User: The target is an SNase-like nuclease from an unclassified Caudoviricetes virus.

Target sequence: MKIRTSLSILLLSSSVAYADPKVSEVDKMTHVPSWKILRVVDGDTVKVILPESPDIPAQLREMSIRIYGVDTPEKGGRAKCAQEAALGRKSTQFAKDIVDPSSAQIYVLQHDKFGGRVDGDIVVNGVPLSKILIDNGLAHEYYGDTKKSWCD

Starting minibinder: EEESEESKEDREEEKRLEFIIKRLAFELDVAMSKGEDEEEIEKIRKKLIAATKPYREVQKRMQ

Predicted complex (target, then binder):
Amino acid sequence: MKIRTSLSILLLSSSVAYADPKVSEVDKMTHVPSWKILRVVDGDTVKVILPESPDIPAQLREMSIRIYGVDTPEKGGRAKCAQEAALGRKSTQFAKDIVDPSSAQIYVLQHDKFGGRVDGDIVVNGVPLSKILIDNGLAHEYYGDTKKSWCD
Amino acid sequence: EEESEESKEDREEEKRLEFIIKRLAFELDVAMSKGEDEEEIEKIRKKLIAATKPYREVQKRMQ
């Protein structure tokens, strides 16, 4: 008689898989279907524009979505090493390739401390960009504490 | 060389007002998207309108 009663234990552990969603909490964000995506700036930043309104000066409708809960490598002069710069370009190009402005959905959490920046996420075919980036090794989890290095 | 003190003050005021206006625009649109009651939406709209008046004045001084 083999010890296959451990399969019953696996059924119990499967219910625990939903206890710790660490990447994106899109369910706590607000869906803004009237906003439009203008362009991907880098792996964790997307430019968007608010709908026309008589109450908002036209030149101030543009905002940046900072993808909440992640840090992507820097692609430009702020990169601390060549590896980081290369990964930053890869992360940026990857995000550009998968974010279709006509179908991707914008979710917003809060206006951050910087003018015109908003914490949020972009949902691509039902999957948050924050999760996609982490799963592909193109972002680290980050909630404002200490950034992990991209340089070895 | 450098701009006058009044010109620098206008640029700083413009930036300060842009931050306020963008934050209020965000709050207004989110309140509308969440279906907040009209009294709350109108409070935000009034603040936004009040911020845009001095913003336009600063822009005129800088032209």

Every structure and binding outcome discussed here is computed, not measured.

What does the binder substitution F19→Y do?

Model: F19, on helix 1, rests against target H111, K113, F114 and G115. Predicted binding is unchanged. Tyrosine hydrogen-bonds to the target's K113 backbone but loses H111, perhaps an even trade.

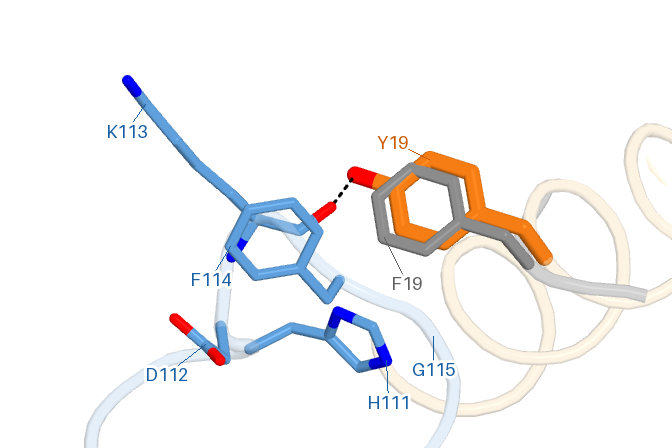
F19→Y beside target H111 through G115, with the old side chain gray, the new one orange and target residues blue. Dashes in these pictures mark polar contacts in a single prediction; the discussion ignores those that don't recur across predictions.

User: And R23→K?

Model: R23, also on helix 1, leans on target H111. Predicted affinity holds steady. Lysine keeps both the contact and the charge.

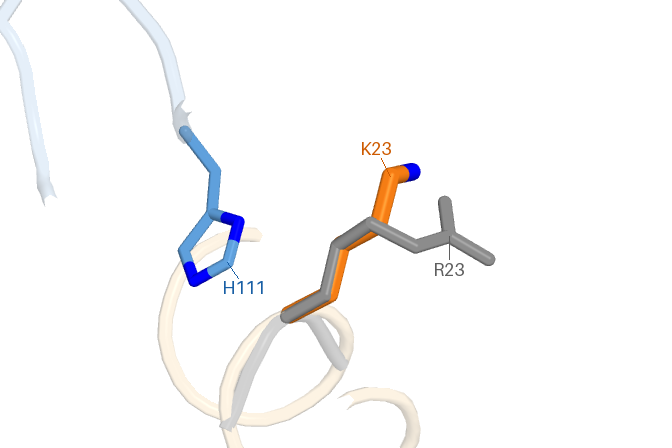
R23→K beside target H111.

User: What about A25→D + I49→M + Q59→M?

Model: A25 touches target I56, while I49 and Q59, on helix 2, graze target D55 and the target's own Q59. Predicted affinity falls sharply. The binder docks differently, and none of the new residues holds a steady contact. Aspartate may be unwelcome beside hydrophobic I56, though its effect isn't isolated.

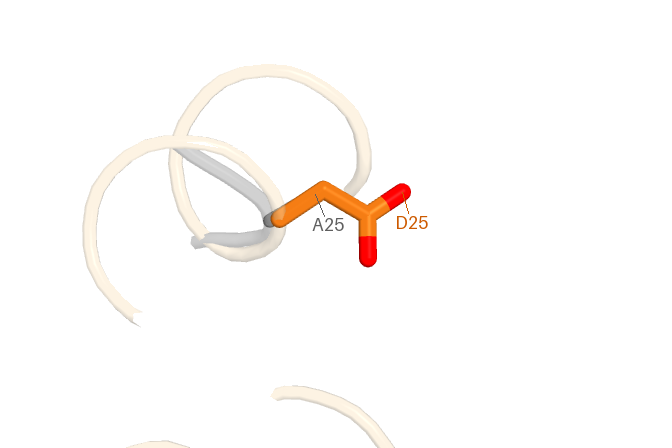
A25→D, with the old binder overlaid on the new pose.

User: How does K22→Q + D29→L + M32→E fare?

Model: On helix 1, K22 touches target L60 and M63 and hydrogen-bonds to the E62 backbone. D29 hydrogen-bonds to target W35, and M32 has no stable partner. Predicted binding is improved, and this becomes the parent.

Q22 keeps lysine's contacts and adds hydrogen bonds to the target backbone at L60 and G116, as suits an amide that can both donate and accept. L29 nestles among target W35, L50, P51 and I56, a hydrophobic patch that plausibly prefers leucine to a charge. E32 stays clear, and binder I21 gains target P57. No single substitution can be credited.

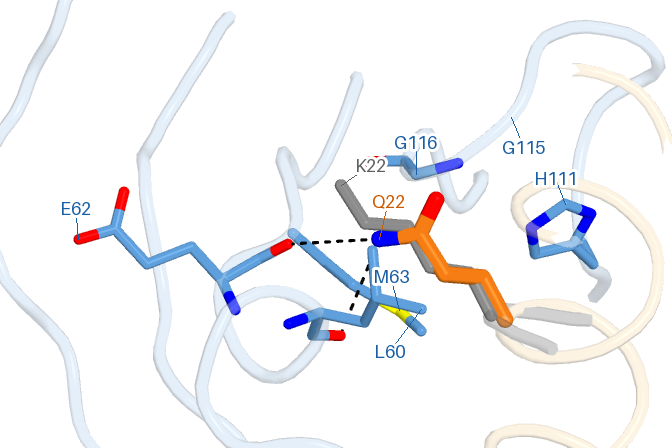
K22→Q among target L60, E62, M63, H111, G115 and G116.

User: What happens with Q59→L?

Model: In the parent, binder Q59 hydrogen-bonds to target Q59. Predicted binding is unchanged. Leucine only brushes that residue, so the bond seems dispensable.

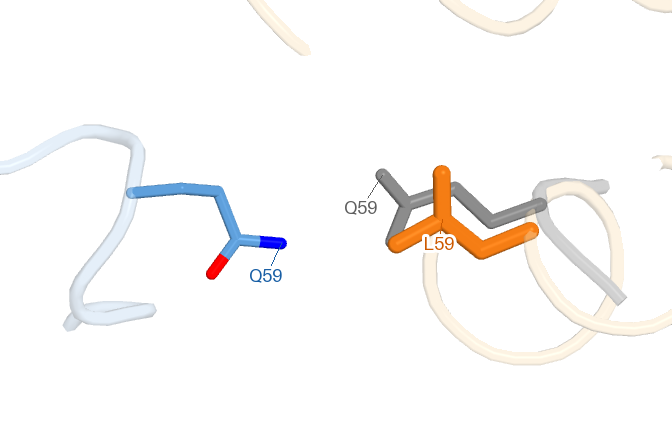
Binder Q59→L beside target Q59.

User: And F26→H + L29→R + T52→R?

Model: F26 sits against target W35, V108, Q110, H111 and V118, L29 occupies its hydrophobic patch, and T52 touches target P57. The set is predicted to diminish binding greatly. No reliable pose emerges, possibly because polar and charged groups now face largely nonpolar surfaces. The parent stays.

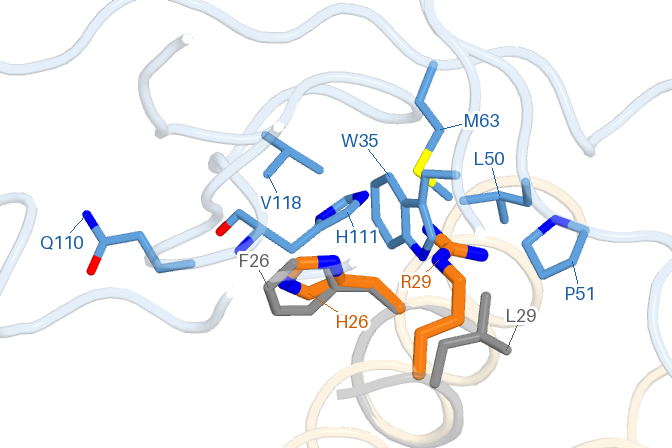
F26→H + L29→R overlaid on the earlier pose, near target W35, L50, P51, H111 and V118.

User: What about A25→K + Y55→Q + Q59→F?

Model: A25 touches target I56. Y55 lies against target P57 and L60 and, like binder Q59, hydrogen-bonds to target Q59. Predicted affinity drops steeply, leaving no trustworthy pose. Lysine may crowd a small site, or losing the tyrosine ring may matter; this step can't separate them.

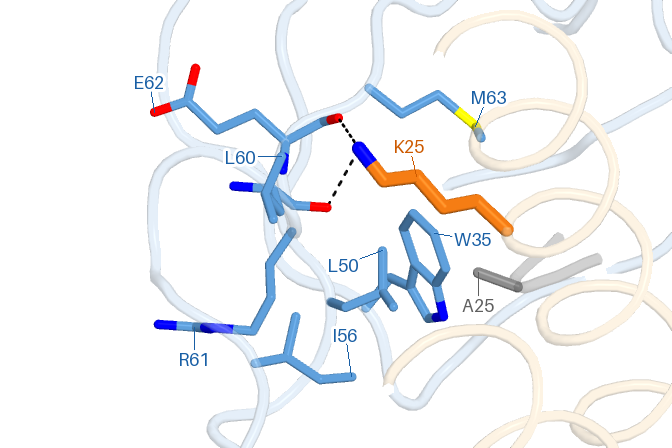
A25→K near target W35, L50, I56, L60 and M63.

User: What does R23→K do in this parent?

Model: R23 still touches target H111. Predicted binding is unchanged, and lysine takes over that contact.

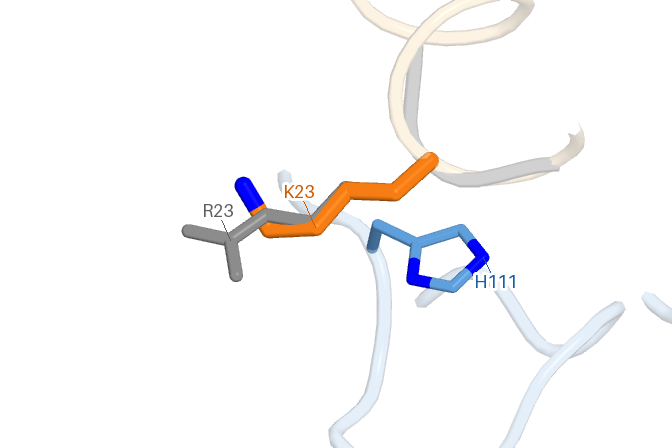
R23→K next to target H111.

User: And Q22→L + F26→N + S33→L?

Model: Q22 bonds to the target backbone, F26 covers the surface around target W35 and V118, and S33 skims target T30, H31 and V32. Predicted binding is severely reduced, with no credible pose. Leucine's side chain can't hydrogen-bond, and asparagine offers little hydrophobic surface, so either loss could contribute.

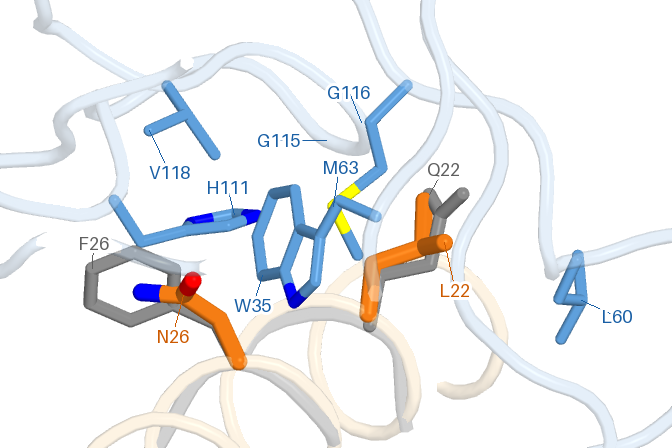
Q22→L + F26→N overlaid on the earlier pose, near target W35, L60, M63, H111 and G116.

User: How about F26→V + L48→V + I49→M?

Model: F26 spans target W35 and the strand residues nearby, while L48 and I49 touch target D55. Predicted affinity stays about level, so the parent is kept.

V26 contacts target W35, M63 and H111, and binder V30 picks up target V108. V48 retains D55, M49 only grazes it, and binder I21 loses target P57. Position 26 apparently needs hydrophobic character more than a ring.

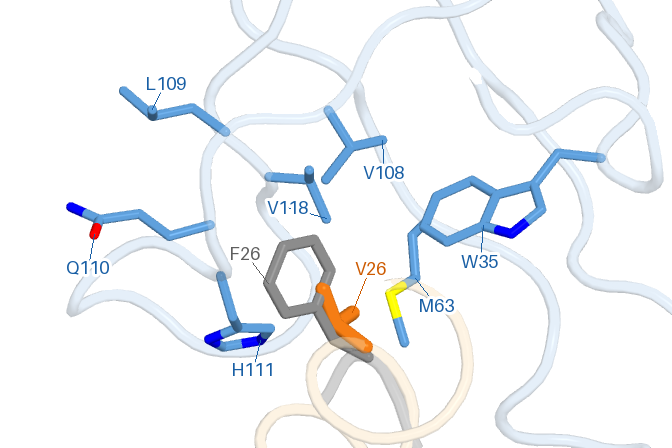
F26→V among target W35, M63, V108, Q110, H111 and V118.

User: What does Q22→T do?

Model: Q22 hydrogen-bonds to the backbone of target L60, E62 and G116. Predicted binding is unchanged. Threonine keeps the G116 bond and the M63 contact and bonds to target H111, which may offset the partners it loses.

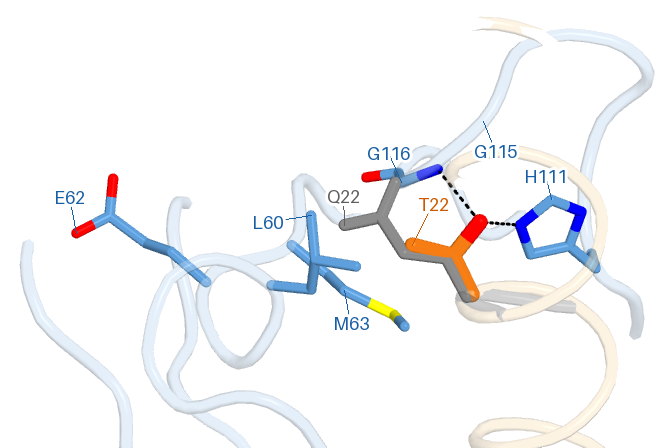
Q22→T among target L60, E62, M63, H111 and G116.

User: And L48→F?

Model: L48, on helix 2, rests on target D55. Predicted affinity falls, and the parent stays. Phenylalanine reaches target I56 as well, but binder R45 loses its salt bridge to D55 and binder I21 loses target P57. Since valine is tolerated, the ring's bulk may be shifting the fit.

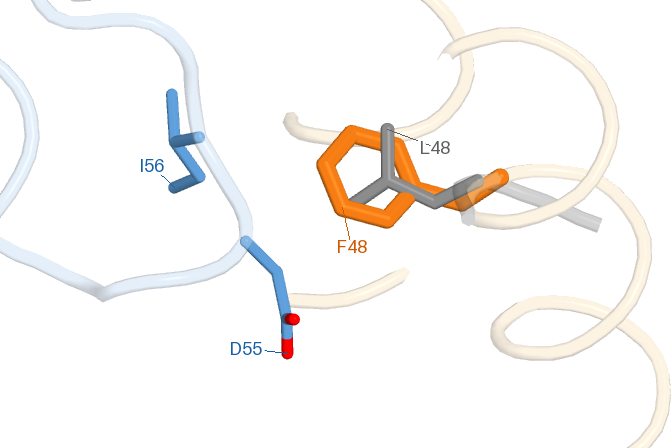
L48→F beside target D55 and I56.

User: What about I21→V?

Model: I21 touches target P57 and L60. Predicted binding is unaffected. Valine reaches both, and binder Y55 now also packs against target Q59, so the extra carbon seems unnecessary.

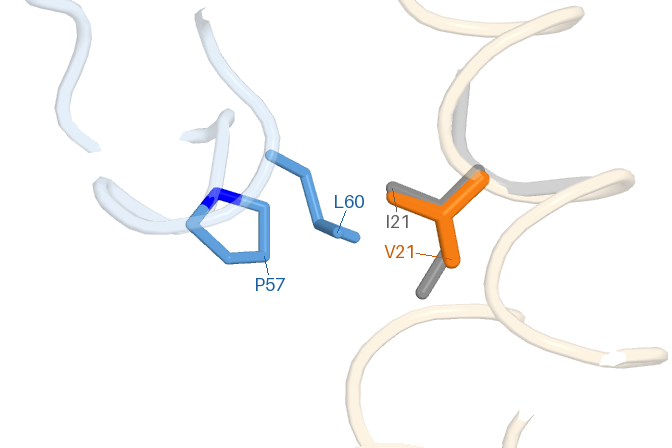
I21→V beside target P57 and L60.

User: And A25→S?

Model: A25 faces target I56. Predicted affinity is about the same. Serine keeps that contact, probably because it is nearly as small. Binder Q22 trades its bond to target L60 for packing against G116, and binder I49 loses target D55.

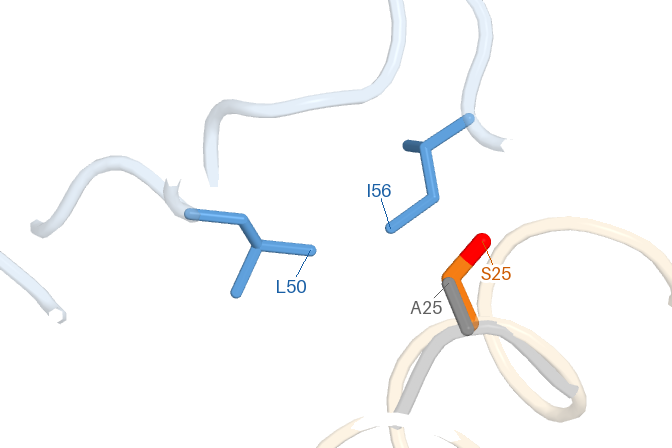
A25→S near target L50 and I56.

User: How does F19→V + Q22→S + Q59→L fare?

Model: F19 lies along the target's H111 and K113–G115 loop, Q22 bonds to the target backbone, and binder Q59 bonds to target Q59. Predicted binding is unchanged.

V19 retains only G115, and L59 makes glancing contact. S22 hydrogen-bonds to target H111 and the G116 backbone, and binder R23 gains a bond to the target's D112 backbone. These may compensate for the lost packing.

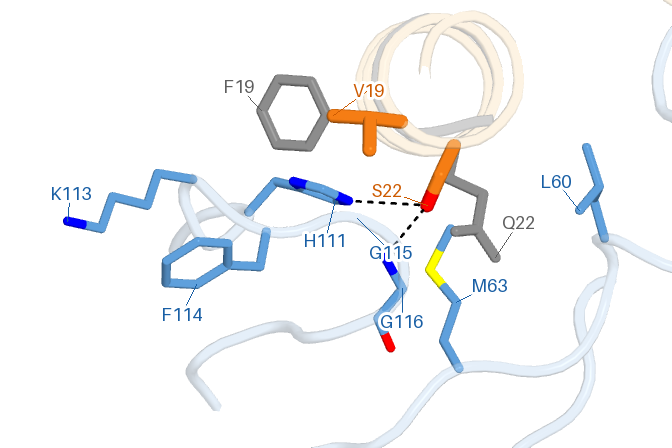
Q22→S + F19→V near target M63, H111, K113, F114, G115 and G116.

User: What happens with P54→A?

Model: Binder P54, in helix 2, has no steady contact with the target. The substitution is predicted to boost binding and becomes the parent.

Alanine makes no steady contact either, but its neighbors do. Binder T52 now packs against target D55 and bonds to its backbone, and binder R56 bonds to the backbone of the target's P54. The R45–D55 salt bridge and the bond between the two Q59 residues disappear. Proline disrupts helical hydrogen bonding, so removing it probably lets helix 2 settle better against this loop.

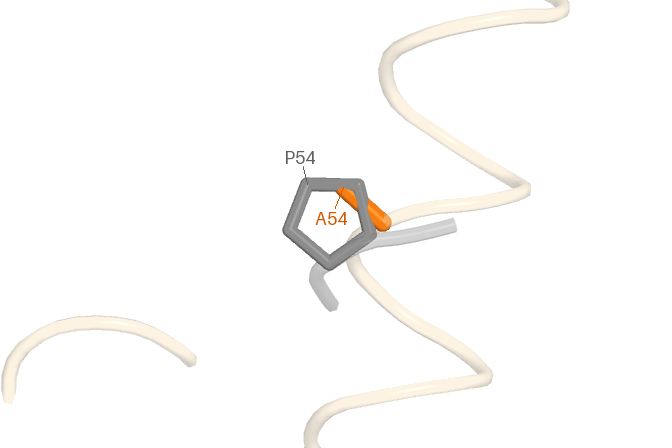
Binder P54→A, with no target residue near enough to draw.

User: And R23→K on that background?

Model: R23 again rests on target H111. Predicted affinity doesn't shift, and lysine touches the same residue.

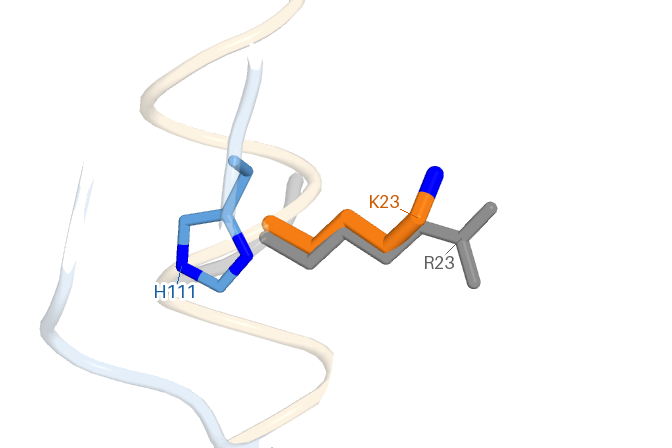
R23→K alongside target H111.

User: What about K34→R + E40→I + Q59→L?

Model: K34 touches target T30, E40 has no stable partner, and binder Q59 just brushes target Q59. Predicted binding is unchanged, so the parent stays. The new residues repeat that pattern, suggesting these peripheral positions are permissive.

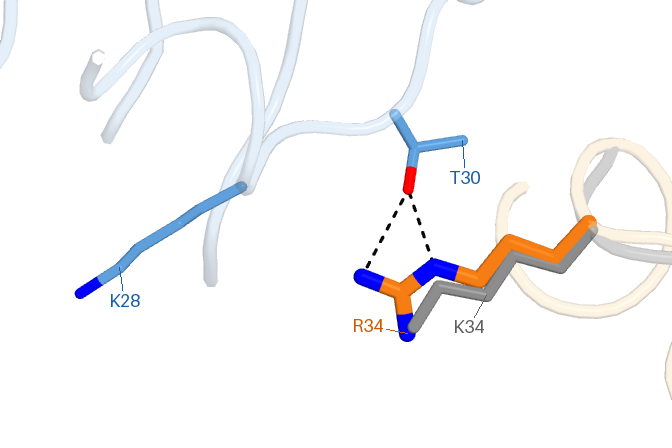
K34→R near target K28 and T30.

User: Which design is best overall, and what does this target want?

Model: The best carries K22→Q + D29→L + M32→E + P54→A. Its predicted binding is greatly improved over the start, with a confidently modelled interface.

Final sequence: EEESEESKEDREEEKRLEFIIQRLAFELLVAESKGEDEEEIEKIRKKLIAATKAYREVQKRMQ

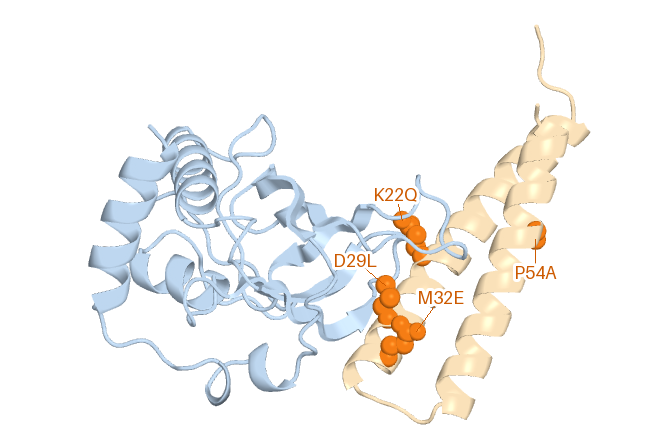
The final complex, with the target pale blue, the binder pale orange and side chains changed from the start as orange spheres.

On helix 1, the predictions favor hydrophobic residues at binder positions 26 and 29, against target W35 and its neighbors. They favor a neutral hydrogen-bonding residue at 22 that reaches the target's G116 backbone, with glutamine, threonine and serine comparable. Position 25 suits alanine or serine beside target I56, and 21 suits isoleucine or valine against target P57 and L60. Positions 19, 23, 34 and 59 allow some variety.

On helix 2, they favor alanine over proline at 54, with binder T52, Y55 and R56 engaging the target's P54–L60 loop, and a modest aliphatic residue at 48.

They disfavor phenylalanine at 48. Charges at 25, 29 or 52, polar residues at 26, leucine at 22 and loss of Y55 also look risky, though each appears in a much poorer prediction only alongside other substitutions.